The target is large ribosomal subunit protein uL24 from Nitrosococcus oceani.

Target sequence: MRRVRVGDEVIVTAGRSKGKQGKILRILGDERVIVQDVNMVKRHTRPNPTANKPGGIIEREASIHISNVMLYNPATEKGDRIGFRRLEDGRKVRYFKSNDEIIDV

Starting nanobody, numbered sequentially along the chain: EVQLLESGGGEVQPGGSLRLSCAASGFTFSSSAISWYRQAPGKQREWVSVIAASGQTDYAESVKGRFTISRDNAKNTLYLQMSSLRAEDTAVYYCAKLTLVRSGTSNGFYYYWGQGTLVTVKP

Predicted starting complex, target first:
């Protein structure tokens, strides 16, 4: 069961974006994520006069490794570890370890 | 202790709209997934919708596109906006919180339920 899902609010725990917080926008492969407003990089875009595009500089999120994020727990207002539980009816759930609240079903 | 109190039910014509509310207390609402269920007369209680702590939502196929679940974490309140109502939507609607059993070796669970609010769609 994957520790994070698209839409999760996370806090970055290491690297140049440490301490930043945002929602996961995409999961790339097994181990990298794109987090909103985190790890911003600049790219120079080529002018394309045929398409009426003048070029310029855009910013977008670059991926970060999943090990460098923690889920944000709104109740504690900080990153939290999560647990997994297989319920007796076969469903698998994630829960916040600090307060045992079920994150999703 | 967990408490859930539904409101907003009533009678409506087919094609009408209602907004249900569920006031929650006794747990950390903002960290928790919360669901709507319903039970029509003579039928088993059925799942309607869920909203995760993240705000991600899911719906039973029978209500997709007509019902919208939402939450207001500042008010500890869950909502269900119902539109394009049909006779088959007539039921008592419940909000529900799934709770892990913390005892020992069990992977058990149970639900806290509200008292329910009746929605009647008149023919």
């Amino acid at each position: 069961m994957r520790r994070v899902r698209v839409g999760d609010e996370v806090i970055v725990t290491a690297g140049r974006s440490k301490g930043k917080q945002g929602k996961i926008l995409r999961i790339l492969g097994d181990e990298r994520v794109i987090v909103q407003d985190v790890n911003m990089v600049k790219r120079h875009t080529r002018p394309n006069p045929t398409a009426n595009k003048p070029g310029g500089i855009i910013e977008r999120e670059a991926s970060i490794h999943i090990s460098n994020v923690m889920l944000y727990n709104p109740a504690t207002e900080k990153g939290d570890r999560i647990g997994f539980r297989r319920l007796e009816d076969g469903r698998k759930v994630r829960y916040f370890k600090s307060n045992d609240e079920i994150i999703d079903v | 202790e967990v408490q859930l109190l539904e409101s907003g039910g009533g009678e409506v014509q087919p094609g009408g709209s209602l907004r249900l509310s569920c006031a929650a207390s006794g747990f950390t609402f903002s960290s928790s997934a919360i669901s709507w269920y319903r039970q029509a007369p003579g039928k088993q209680r059925e799942w309607v919708s869920v909203i995760a702590a993240s705000g991600q939502t899911d719906y039973a196929e029978s209500v997709k596109g007509r019902f919208t679940i939402s939450r207001d974490n500042a008010k500890n309140t869950l909502y269900l906006q119902m539109s394009s109502l049909r006779a088959e939507d007539t039921a008592v609607y419940y909000c529900a919180k799934l709770t892990l059993v913390r005892s020992g070796t069990s992977n058990g669970f149970y639900y806290y339920w509200g008292q329910g609010t009746l929605v009647t769609v008149k023919p």

All structures and binding effects here come from computation rather than measurement.

What happens when the binder takes Ser31Tyr and Ala33Leu in CDR1, with Gln56Arg in CDR2? Predicted binding is slightly improved, and this becomes the parent sequence. Tyr31 trades serine's hydrogen bonds for packing against target Pro74 and Ala75, Leu33 lies against target Ile102, Asp104 and Val105, and Arg56 forms a salt bridge with that aspartate. The binder also shifts, losing backbone hydrogen bonds and a salt bridge to target Glu101, which may offset part of the benefit.

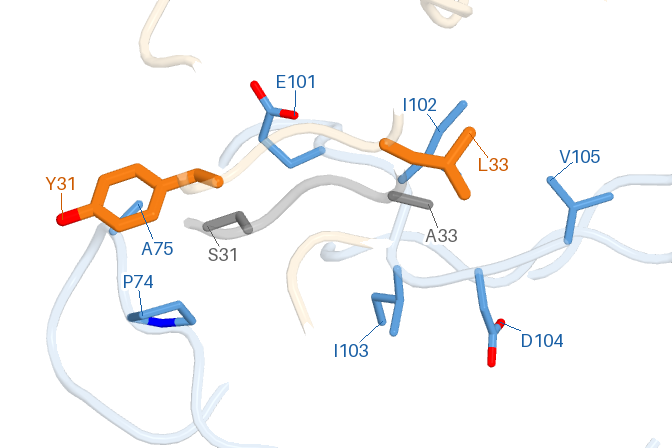
Ser31Tyr and Ala33Leu near target Pro74, Ala75 and Ile102, with old side chains gray, new ones orange and target residues blue. Only one of the repeated predictions is pictured each time, with dashes for its possible hydrogen bonds; a bond that most other predictions lack is treated as absent in the text.

How do two aromatic replacements fare, Arg56Tyr and, in CDR3, Asn107Trp? Predicted binding is essentially unchanged, so the parent sequence stays. Tyr56 gives up the salt bridge to target Asp104, while Trp107 gains packing against target Arg85 and Tyr95. The effects may cancel.

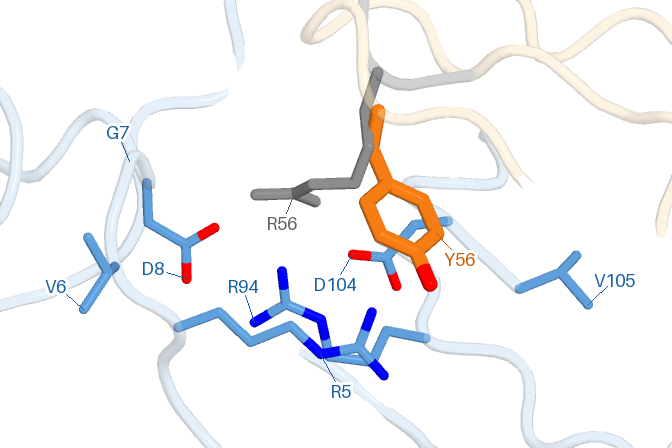
Arg56Tyr near target Arg5, Arg94 and Asp104.

What about Asn107Leu with Phe109Val, both in CDR3? The pair is predicted to strengthen binding and is carried forward. Asn107 only grazes target Arg85, whereas Leu107 makes a backbone hydrogen bond to it and rests against target Tyr95. Val109 keeps target Arg85 and Leu87 but loses Val93 and Ile102. Leucine looks the likelier contributor, though this trial does not separate them.

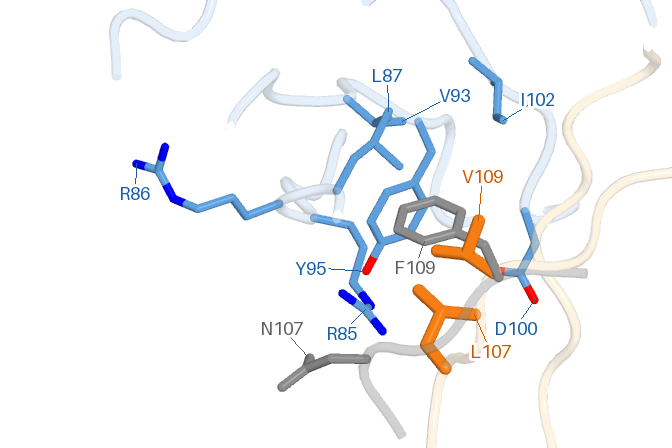
Phe109Val and Asn107Leu near target Arg85, Leu87 and Tyr95.

Do Tyr31Leu, Ser54Gly and Leu98Ile make a difference? They leave predicted binding about the same and are not kept. Leu31 still covers target Pro74 and Ala75, Ile98 still meets target Leu87 and Ile102, and binder position 54 has no lasting contact either way. A ring seems dispensable at position 31.

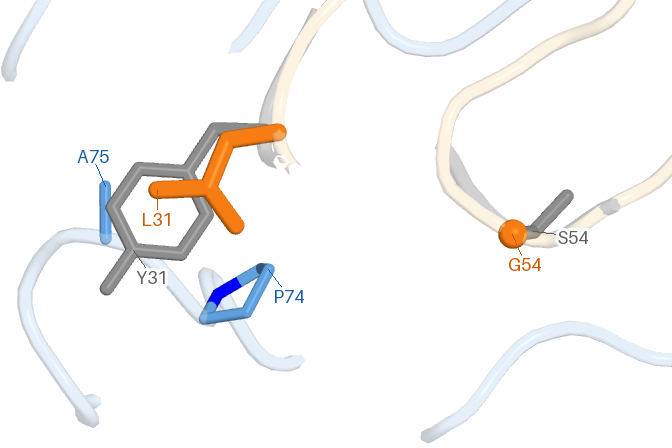
Tyr31Leu and Ser54Gly, with target Pro74 and Ala75.

Suppose Val109Phe restores the CDR3 ring, alongside Tyr110Val? There is no clear predicted change, and the parent sequence stands. Phe109 regains target Val93 and Ile102, while binder position 110 stays off the interface. Binder Leu107 now leans on target Arg85 but loses its hydrogen bond there, and binder Tyr37 loses one to target Arg91, perhaps balancing the added packing.

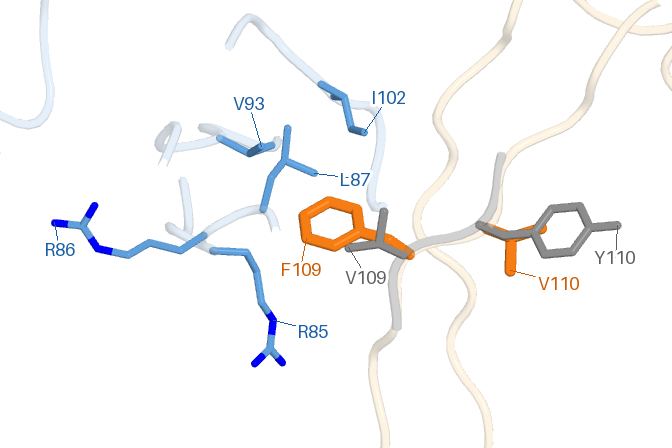
Val109Phe and Tyr110Val, with target Leu87, Val93 and Ile102.

Where do Tyr31Val, Leu33Phe and Gly108Trp lead? To a predicted loss, so they are dropped. The short Val31 loses target Pro74 and only brushes Ala75. Phe33 keeps leucine's partners, but binder Leu98 comes away from target Ile102, and Trp108 hardly reaches the target. Poor reach at 31 or crowding at 33 could be responsible.

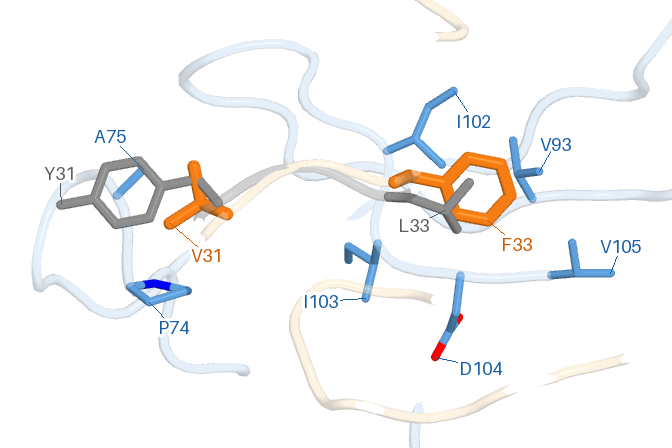
Leu33Phe and Tyr31Val near target Pro74, Ala75 and Ile102.

What follows from Ser32Ala, Leu98Ile and Gly108His? Predicted binding holds level, and none is retained. Ile98 again preserves leucine's hydrophobic contacts. Binder positions 32 and 108 only skim target Glu101 and Arg85, respectively, before and after, which may explain their tolerance.

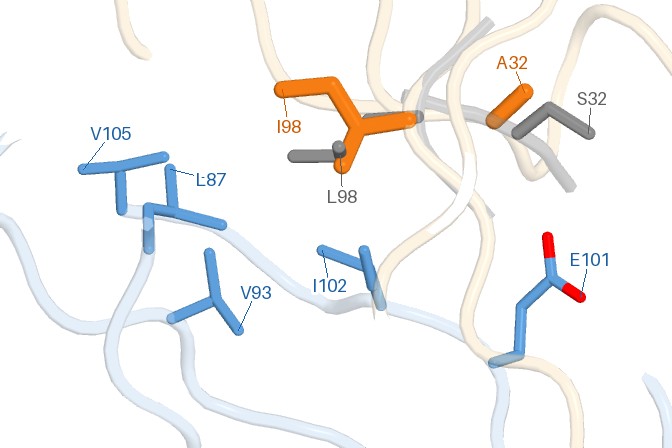
Leu98Ile and Ser32Ala near target Leu87, Glu101 and Ile102.

And if Ser32Ala comes with Ala52Val and Thr99Ala? This combination is predicted to weaken binding and is set aside. Val52 still touches target Asp104, but binder Arg56 loses its packing with target Arg5 and its hydrogen bond to the Val6 backbone, and framework Trp47 parts from target Arg91. Since the other replacements are peripheral, valine's branching may be disturbing its neighbours.

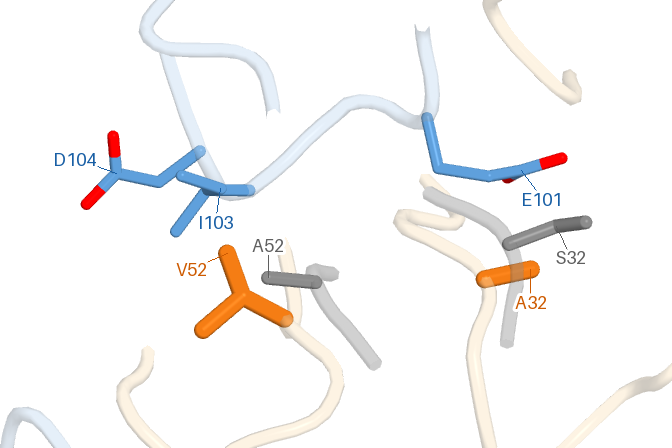
Ala52Val and Ser32Ala near target Glu101, Ile103 and Asp104.

How does the interface take two small polar side chains, Tyr31Thr and Ala52Ser? Predicted binding is reduced, and the parent sequence remains. Thr31 no longer covers target Pro74 and Ala75, and Ser52 makes only glancing contact with target Asp104. Threonine, like valine, may be too short for the nonpolar patch, though either replacement could carry the cost.

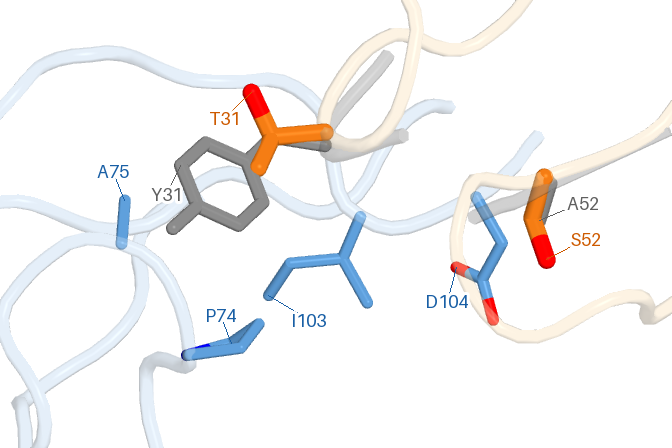
Tyr31Thr and Ala52Ser near target Pro74, Ala75 and Asp104.

What do three tryptophans do, as Leu33Trp, Thr99Trp and Leu107Trp? They are predicted to impair binding and are discarded. Trp33 reaches target Leu87 and Val93, but binder Leu98 and Val109 both lose Leu87. Trp107 gives up packing with target Tyr95, and Trp99 remains marginal. New polar contacts form elsewhere, yet the bulky rings may displace packing that matters more.

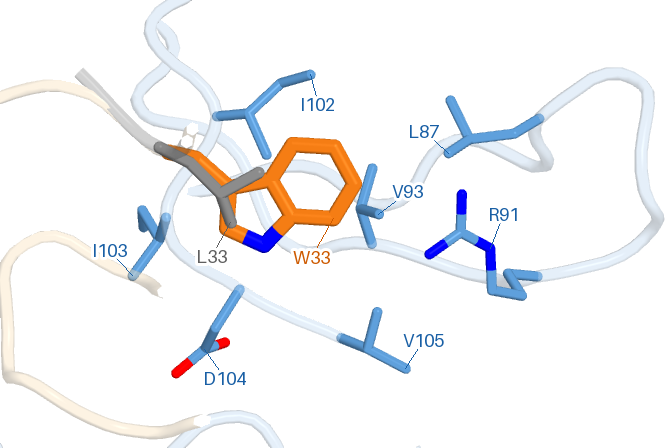
Leu33Trp near target Leu87, Val93 and Ile102.

What if Ile34Met in CDR1 joins Val109Phe and Tyr110Val? The result is a slight predicted gain and a new parent sequence. Phe109 again reaches target Val93 and Ile102, and this time binder Leu107 settles against target Arg85 without losing its hydrogen bond. Only Ile34Met distinguishes this from the earlier neutral trial of the pair. It has no stable target contact, so its effect is presumably indirect.

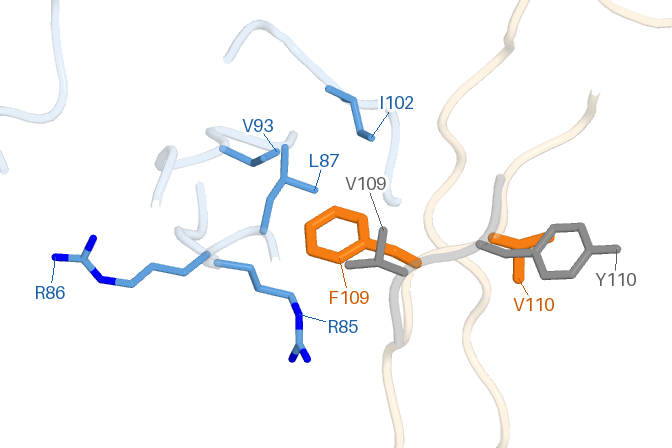
Val109Phe and Tyr110Val, with target Arg85, Val93 and Ile102.

On this background, how do Ser32Ala, Leu98Ile and Phe109Val compare? Predicted binding is about equal, so the parent sequence is kept. Ile98 holds the same partners, while Val109 releases target Val93 and Ile102, and binder Tyr31 slips off target Pro74. A restored hydrogen bond from binder Tyr37 to target Arg91 may compensate.

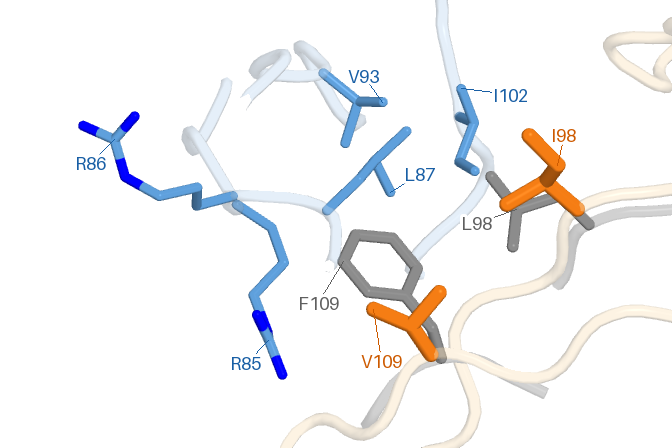
Phe109Val and Leu98Ile near target Leu87, Val93 and Ile102.

Does pairing Thr99Ala with Phe109Val matter? Predicted binding is effectively unchanged, and neither is adopted. Ala99, like threonine, scarcely meets target Ile102. The ring's extra packing disappears, possibly offset by hydrogen bonds from binder Ser32 and Tyr37 to target Glu101 and Arg91.

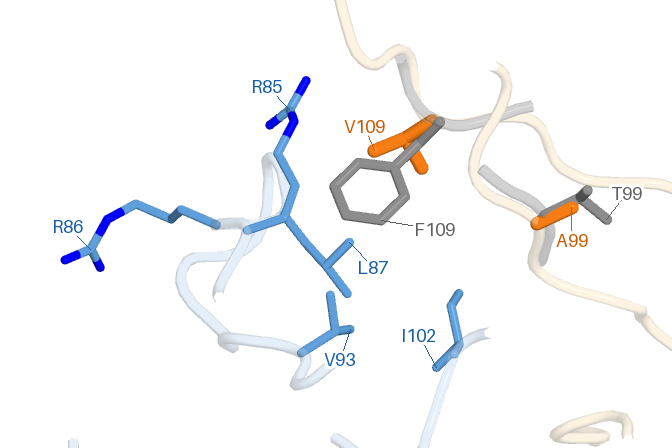
Phe109Val and Thr99Ala near target Arg85, Leu87 and Ile102.

What comes of Arg56Tyr, Leu107Tyr and Phe109Trp? A large predicted loss, which leaves the parent sequence in place. No reliable bound arrangement emerges, so new contacts cannot explain it. Removing the salt bridge to target Asp104 while enlarging both side chains beside target Arg85 may disturb too much at once.

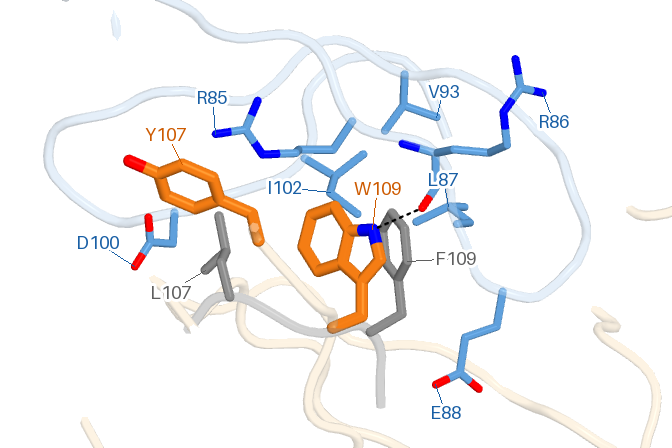
Phe109Trp and Leu107Tyr, with target Arg85, Leu87 and Asp100.

How do Ser32Ala, Thr99Ala and Phe109Val behave together? Predicted binding stays much the same, and they are not carried forward. Both alanines sit at the interface's edge, and Val109 retains target Arg85 and Leu87. Their tolerance here suggests that Ala52Val lies behind the earlier loss involving the same alanines.

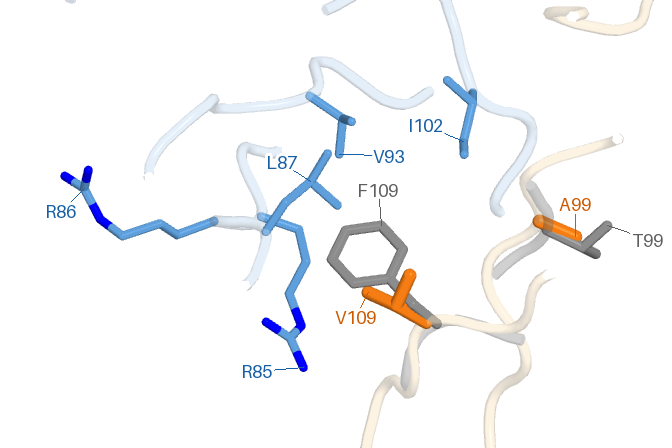
Phe109Val and Thr99Ala, with target Arg85, Val93 and Ile102.

The best design overall carries Ser31Tyr, Ala33Leu, Ile34Met, Gln56Arg, Asn107Leu and Tyr110Val, and its predicted binding is greatly improved over the start, with moderate confidence in the modelled interface.

Final sequence: EVQLLESGGGEVQPGGSLRLSCAASGFTFSYSLMSWYRQAPGKQREWVSVIAASGRTDYAESVKGRFTISRDNAKNTLYLQMSSLRAEDTAVYYCAKLTLVRSGTSLGFVYYWGQGTLVTVKP

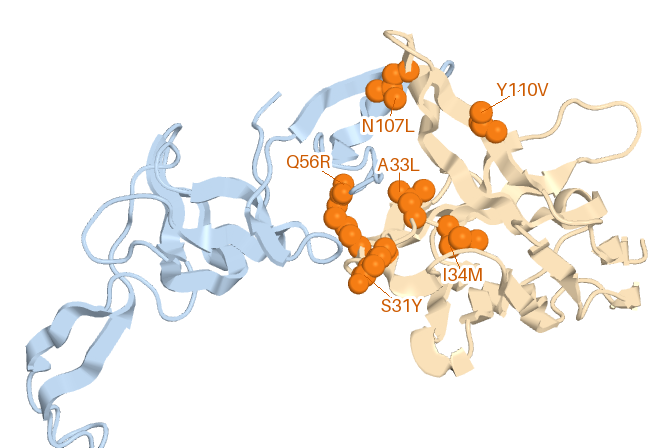
The final complex, with the target pale blue, the binder pale orange and side chains that differ from the start as orange spheres.

So what does this target want? The predictions favor hydrophobic cover for its Leu87, Tyr95 and Ile102, supplied by binder leucines at 33, 100 and 107, leucine or isoleucine at 98, and phenylalanine or valine at 109. They favor tyrosine or leucine at binder position 31 to reach target Pro74 and Ala75, a small alanine at 52 and, slightly, methionine at 34. Binder Arg56 and Arg102 add salt bridges to target Asp104 and Asp100. The choices to avoid, each seen only in combination, are short branched residues at 31, valine or serine at 52, aromatics at 33, and large aromatics at 56, 107 and 109 together.